# Mutating a nanobody against a Vibrio HEPN domain protein

The target is an Apea-like HEPN domain-containing protein from Vibrio, possibly a single domain of it: MKLYLTCMECFSGDHWSYPAELQDSGLYTLECRHGHKTNISLQNHRYEVLFELGLNAILDGYYREAISSFTSSLERFYEHAINVICIGHDISVEQRDEVWKMVSAQSERQYGAFSYLYLFGCKDIPPKLPRSKIELRNNVVHKGKIATKAQAIAYGEAVMGVVLPVLARLEQQYSDAIQTLVWEHLANIREASDKVSRPVTMNVGSILSNMENSLTLEEKIGSIQKTRKHYQWVESNFA

The starting binder is a nanobody, numbered sequentially along its chain: QVQLQESGGGLVQAGGSLRLSCAASGNIIFLGMRGWYRQAPGKEREFVAAIDILEDAEYADSVKGRFTISRDNAKNTVYLQMNSLKPEDTAVYYCASIDFNYWGQGTQVTVSS

Predicted starting complex, target first:
Amino acid sequence: MKLYLTCMECFSGDHWSYPAELQDSGLYTLECRHGHKTNISLQNHRYEVLFELGLNAILDGYYREAISSFTSSLERFYEHAINVICIGHDISVEQRDEVWKMVSAQSERQYGAFSYLYLFGCKDIPPKLPRSKIELRNNVVHKGKIATKAQAIAYGEAVMGVVLPVLARLEQQYSDAIQTLVWEHLANIREASDKVSRPVTMNVGSILSNMENSLTLEEKIGSIQKTRKHYQWVESNFA
Amino acid sequence: QVQLQESGGGLVQAGGSLRLSCAASGNIIFLGMRGWYRQAPGKEREFVAAIDILEDAEYADSVKGRFTISRDNAKNTVYLQMNSLKPEDTAVYYCASIDFNYWGQGTQVTVSS
């Protein structure tokens, strides 16, 4: 999967977004066509990146892989939501990490922990992945089922149906905790960096973000396809 | 939907100071990298300064030491403190959300000799 990163100096005129290979570290080096070099820390959380990876897999015809990436996105989202609520109630990173180890090995334990923290923190029942979608995921992940395109789309939509309402509620009630968690995420990326120059932070497009969450999943796939075609032309003419 | 609104432009004598503000509104709790760009008459729009969510700043060489970018995340507002202004700083100043490609409508800064 490619990310499209912006050179801030070129943004004013030739504001070219440049493709970069997805990195597990969250660290990127961009050199624009004018020779400006930028070191970048990706601000997007892991759950956002994994969902975009699922969308890219659908576009490439890898439907089983899409369902796997969406599932990983949902699990990282439960972890994210747990951390937001805990920060909002002054629970330390050390305490959060210790308890997370107790539940992290199994999706059902992760959802159980998330559900009770959401109930306590938000005084509401969180949305749940439908049983038919849990069964599809289990068949794909554990039994080697070959999913169809329609099944991968419907599964991604079901994951969005959990993530987006929870994000909206957390933004309403825990906005300061969300900002704190972004800072923790970026600090961890920077701590792992051995680069001399300090990286700047940057977001990329994410359907799970406030910027794009009004899009349908299929509209976002169409947008990704359009972006790929544009930068295939750019790479052919300026590589 | 993000809207960026600049304020604080005007007429000032060379050597003077101005402070520009850029308030962001919409459904984003916070914006990523925010910046200031300027366009002088007959010239192309150029980079002035940028600041990320960690408050690390970058400056164009032409403004280093004279301009300071800062942000107030609670107000979702970015500032440009412009000191030791020169006639060459005369331009329309635009704020931007660099990550998401949003632009304000611009504010005029005029520095008289």

The target site combines helices (Met8, Phe11 and residues between Glu171 and Arg190), strands (Thr6, Val200 to Met202) and loops (Gln43, Arg198, Asn203, Ser209 to Met211). The nanobody meets it with its three CDR loops and part of its framework. All structures and effects on binding described here come from computation, not experiment. Each design mutates the reference, the best binder so far, and is compared with it.

## 1. Asn27His + Asp52Glu + Ile53Lys

With Asn27His + Asp52Glu + Ile53Lys, predicted binding is far weaker. In CDR1, Asn27 hydrogen-bonds to the backbone of target Asn210. In CDR2, Asp52 engages target Arg190 and Thr201, and Ile53 rests against target Gln43 and Thr201. None of the replacements keeps a steady contact, and the nanobody docks differently. The starting sequence remains the reference.

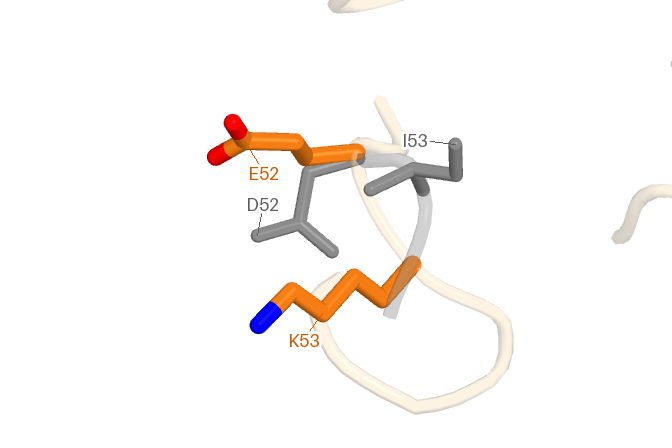
Asp52Glu + Ile53Lys, with the old binder laid onto the new pose, old side chains gray and new ones orange; target residues, blue in these close-ups, are too distant to appear. In every panel, a dashed line is a polar contact in that particular model; a bond that most other predictions lack is treated as absent in the text.

## 2. Leu31Arg + Glu58Tyr

Leu31Arg + Glu58Tyr raises predicted affinity. Leu31 in CDR1 has no steady partner, whereas arginine forms a salt bridge with target Glu171, lies along Ile178, and hydrogen-bonds to Gln179 and, through its own backbone, Gln43. In CDR2, Tyr58 keeps the contact with target Met8 and adds Val200, a hydrophobic pair plausibly better suited to a ring than a carboxylate. Either mutation may contribute, and the gain comes although binder Asp52 loses its salt bridge. Both are carried forward.

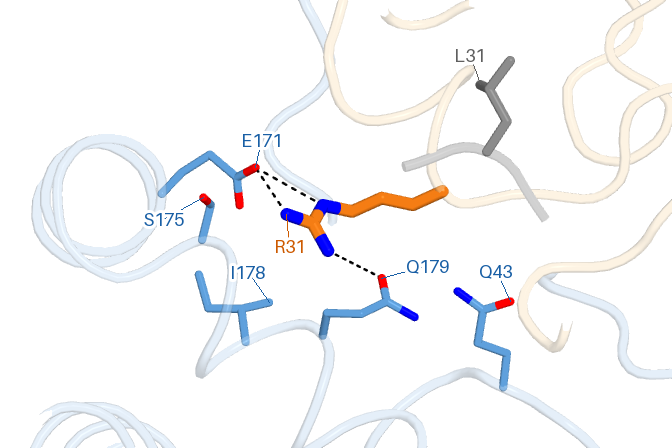
Leu31Arg with target Gln43, Glu171, Ser175, Ile178 and Gln179.

## 3. Phe30Gly + Asn101Gln

Phe30Gly + Asn101Gln makes the nanobody more likely to bind, by the model. Position 30 has no steady contact before or after, and in CDR3 Gln101 touches target Phe11 where asparagine also reached Trp16. These contacts do not explain the gain. Glycine may let CDR1 settle differently, since binder Asn27 now hydrogen-bonds to target Glu171 and binder Ile28 meets target Asn210. This design becomes the reference.

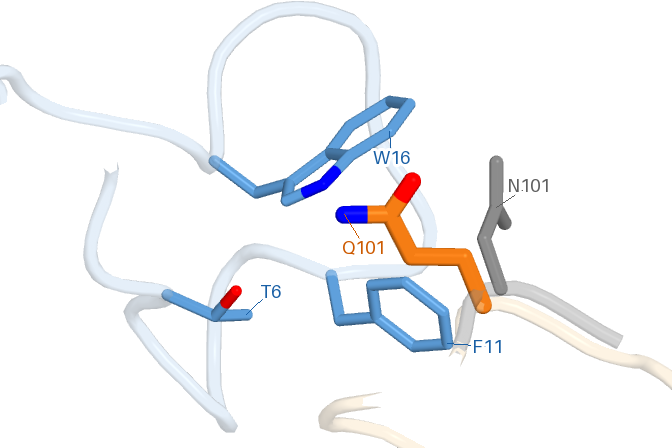
Asn101Gln with target Thr6, Phe11 and Trp16.

## 4. Ile53Ser + Leu54Phe

Predicted binding is weaker with Ile53Ser + Leu54Phe. Ser53 exchanges isoleucine's contacts with target Gln43, Val182 and Thr201 for a backbone hydrogen bond to Trp183. Its neighbor Leu54 sits among target Trp183, Leu186, Arg190 and Thr201; phenylalanine gains Ala187 but leaves Thr201. Binder Arg31 also loses part of its hold, suggesting that the disturbance spreads beyond CDR2. Neither mutation is kept.

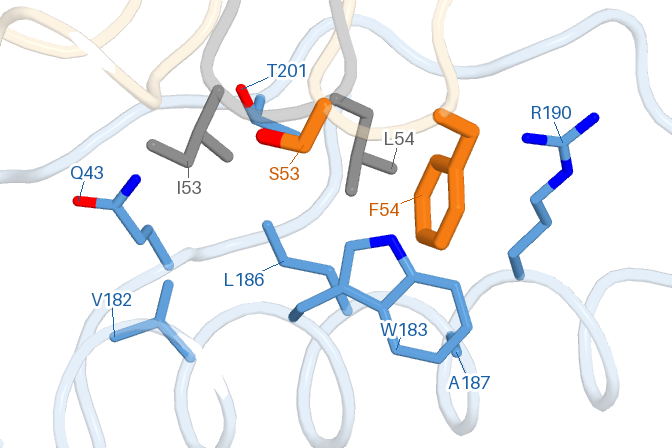
Ile53Ser + Leu54Phe with target Gln43, Val182, Trp183, Leu186, Arg190 and Thr201.

## 5. Ile29Tyr + Ala96Val + Phe100Asp

Ile29Tyr + Ala96Val + Phe100Asp lowers predicted affinity sharply. Ile29 only grazes target Met211, tyrosine finds no steady partner, and Val96 touches target Phe11 as alanine does. The clearest loss is in CDR3, where Phe100 covers target Asn203 and Met211 and aspartate holds neither. A small charged group is probably a poor substitute for that ring, though CDR1 contacts also disappear. The reference stands.

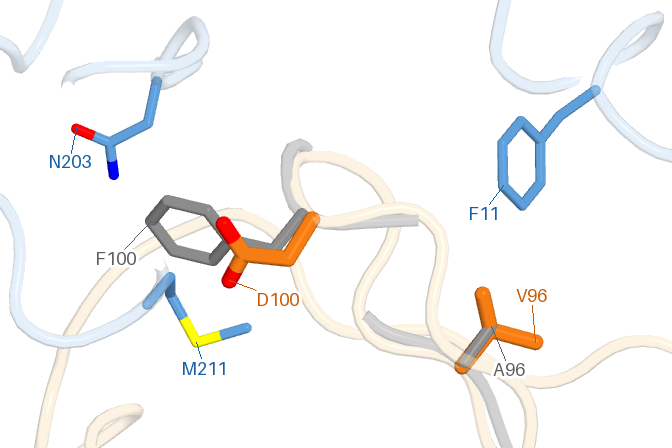
Ala96Val + Phe100Asp with target Phe11, Asn203 and Met211.

## 6. Ala96Ile + Ile98Leu

With Ala96Ile + Ile98Leu, the model finds binding much less likely. Both CDR3 positions still touch target Phe11, and Leu98 keeps Met8 but loses Thr6. Such modest contact changes hardly explain the drop. Crowding near target Phe11 is one possibility, as both designs that enlarge Ala96 fare badly. The pair is discarded.

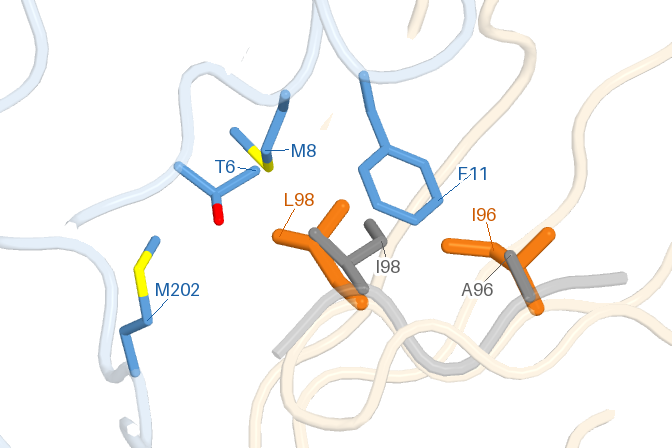
Ala96Ile + Ile98Leu with target Thr6, Met8, Phe11 and Met202.

## 7. Gln101Arg + Tyr102Phe

Gln101Arg + Tyr102Phe leaves predicted affinity essentially unchanged. Arg101 keeps target Phe11, reaches Trp16, and hydrogen-bonds to Thr6, Ser17 and the Tyr4 backbone. Phe102, however, gives up tyrosine's contact with target Met211, and binder Ile98 slips from target Phe11. Gains and losses may cancel, and the reference is retained.

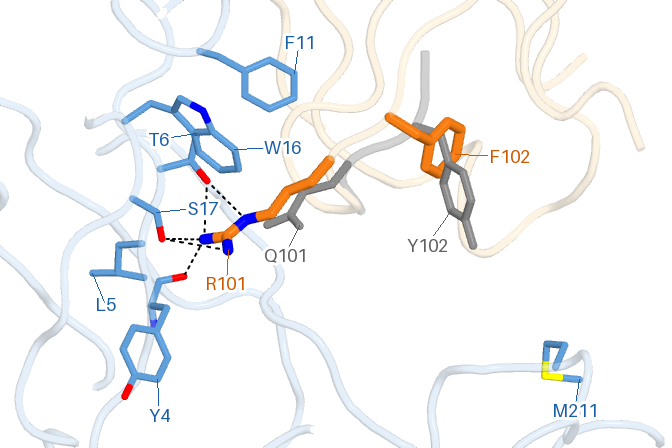
Gln101Arg + Tyr102Phe with target Tyr4, Thr6, Phe11, Trp16, Ser17 and Met211.

## 8. Asp52Glu + Leu54Phe

Predicted binding is much weaker for Asp52Glu + Leu54Phe. The longer Glu52 forms a salt bridge with target Arg190 but abandons aspartate's hydrogen bond to the Thr201 backbone. Phe54 also leaves target Thr201 while staying against the helix. Close contact with the strand thus appears to matter more than the added charge pair. Both mutations are dropped.

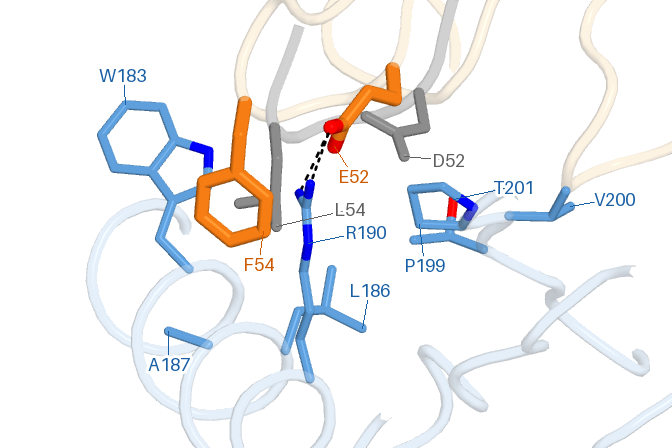
Asp52Glu + Leu54Phe with target Trp183, Leu186, Arg190 and Thr201.

## 9. Ile28Leu + Met33Leu + Ile53Ala

Ile28Leu + Met33Leu + Ile53Ala gives stronger predicted binding. In CDR1, Leu28 keeps target Ser209 and Asn210, while Leu33 extends methionine's hydrophobic contacts from target Met8 and Val200 to Met202. Ala53 trades isoleucine's side-chain packing for backbone hydrogen bonds to target Trp183 and Thr201, perhaps because less bulk lets CDR2 approach more closely. Their separate effects are unknown, and all three enter the reference.

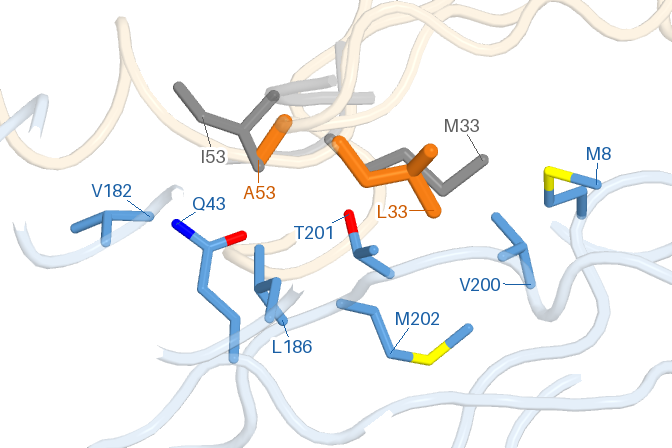
Met33Leu + Ile53Ala with target Met8, Gln43, Val182, Val200, Thr201 and Met202.

## 10. Asp56Gln + Asp99Arg

Asp56Gln + Asp99Arg makes modelled binding far less likely. Asp56 in CDR2 pairs with target Arg198, and Asp99 in CDR3 hydrogen-bonds to both the side chain and backbone of target Asn203. Neutral glutamine cannot form the salt bridge, and arginine is long and opposite in charge. The pose shifts, taking Gln56 to target Tyr4 and Met202, and Arg99 to target His15. The reference keeps both aspartates.

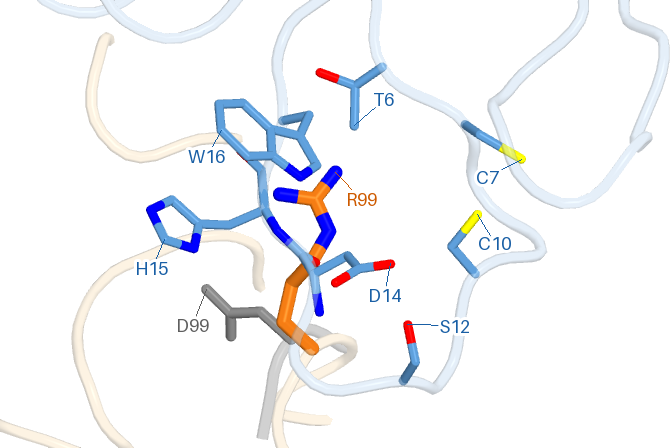
Asp99Arg, with the old binder laid onto the new pose, near target Ser12, Asp14, His15 and Trp16.

## 11. Arg31Thr + Leu54Val

For Arg31Thr + Leu54Val, predicted affinity is far lower. The variant cannot be placed reliably on the target, so its contacts are unknown. Threonine lacks the charge and reach that link Arg31 to target Glu171, and valine may be too short for leucine's place between target Trp183 and Thr201. Neither is adopted.

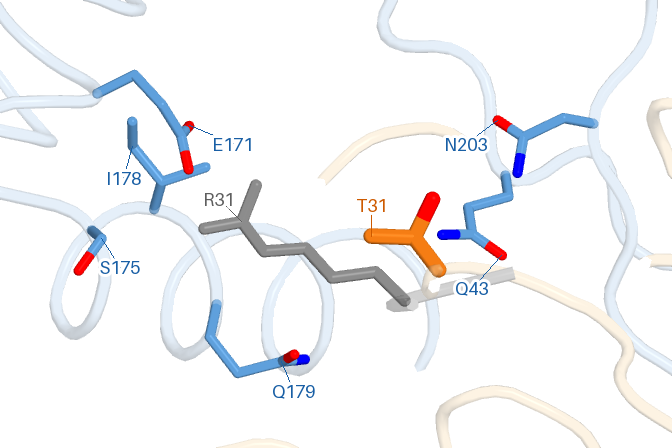
Arg31Thr, with the variant laid onto the reference pose, near target Gln43, Glu171, Ser175, Ile178 and Gln179.

## 12. Asp52Arg + Asp56Ser + Tyr102Leu

Asp52Arg + Asp56Ser + Tyr102Leu greatly weakens predicted binding. The nanobody takes another pose, with Arg52 bonded to target Thr6 instead of Thr201, and Ser56 brushing target Met202 to Val204 instead of pairing with Arg198. Position 102 has no steady contact in either model. Making CDR2 more positive probably suits a surface bearing Arg190 and Arg198 poorly. The reference is unchanged.

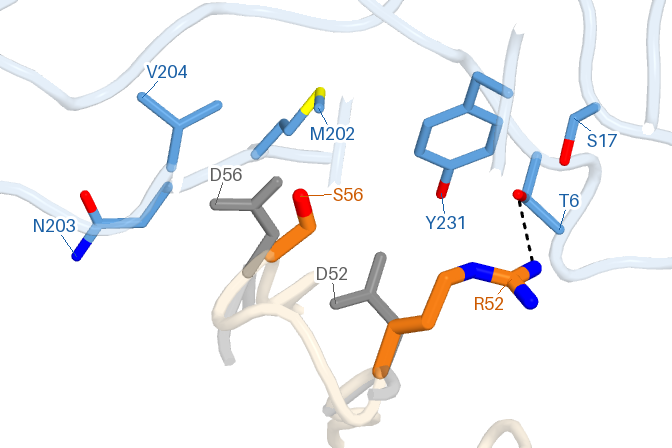
Asp52Arg + Asp56Ser, with the old binder laid onto the new pose, near target Thr6, Ser17, Met202, Asn203 and Val204.

## 13. Leu54Phe + Tyr58Arg + Asp99Ile

The nanobody is much less likely to bind, by the model, with Leu54Phe + Tyr58Arg + Asp99Ile. Phe54 loses target Thr201 again, and Trp183 as well. Arg58 gains a salt bridge with target Glu9 but gives up Val200. Ile99 stays against target Met202 and Asn203, yet its hydrocarbon side chain cannot replace aspartate's hydrogen bonding. Any of these losses could contribute, and the design is set aside.

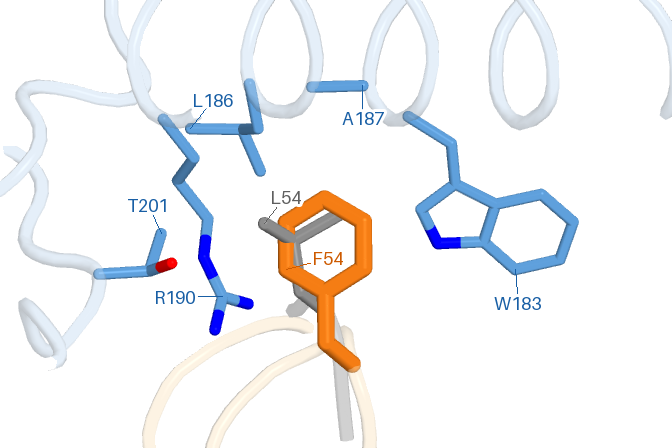
Leu54Phe with target Trp183, Leu186, Ala187, Arg190 and Thr201.

## 14. Leu33Pro + Ala53Val + Gln101Gly

Leu33Pro + Ala53Val + Gln101Gly lowers predicted affinity. Pro33 touches target Thr201 and Met202 but loses Met8 and Val200. Gly101, lacking a side chain, only skims target Phe11, where glutamine in the current reference meets both Phe11 and Trp16. Val53 retains the backbone hydrogen bonds and adds packing, so lost coverage at the other two positions seems the likelier cause. These mutations are not kept.

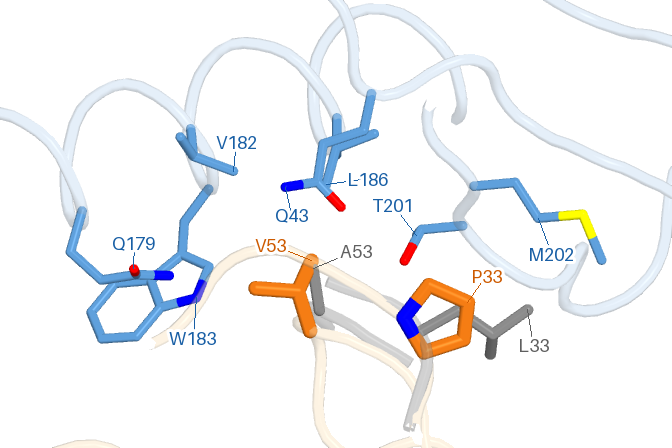
Leu33Pro + Ala53Val with target Gln43, Trp183, Thr201 and Met202.

## What the predictions favor

Design 9 is the best overall, with a confidently modelled interface and far stronger predicted binding than the start. It carries Ile28Leu + Phe30Gly + Leu31Arg + Met33Leu + Ile53Ala + Glu58Tyr + Asn101Gln.

Its sequence is: QVQLQESGGGLVQAGGSLRLSCAASGNLIGRGLRGWYRQAPGKEREFVAAIDALEDAYYADSVKGRFTISRDNAKNTVYLQMNSLKPEDTAVYYCASIDFQYWGQGTQVTVSS

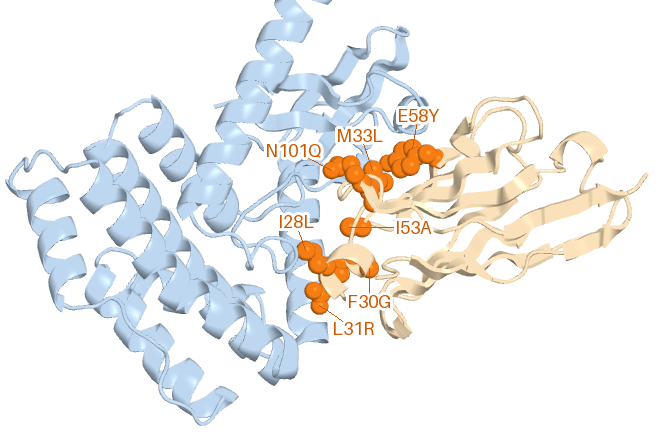
The final complex, with the target pale blue, the binder pale orange and side chains that differ from the start as orange spheres.

Because mutations come in groups, preferences at single positions remain inferences. The predictions favor a long, positive side chain at binder position 31, facing target Glu171, and hydrophobic coverage of target Met8 and Val200 by binder Leu33 and Tyr58. In CDR2 they favor aspartate at 52 for the target's Thr201 backbone, alanine at 53, leucine at 54 between helix and strand, and aspartate at 56 opposite target Arg198.

In CDR3, the favored arrangement places binder Ala96, Ile98 and Gln101 around target Phe11, with Asp99 and Phe100 at target Asn203. Framework Tyr37, Arg45, Phe47 and Trp103, never varied here, hold the target between Met8 and Ser12.

The predictions argue against enlarging binder position 96, replacing Leu54 with phenylalanine or valine, removing the aspartates at 52, 56 and 99, or trading established packing and hydrogen bonds for a new salt bridge.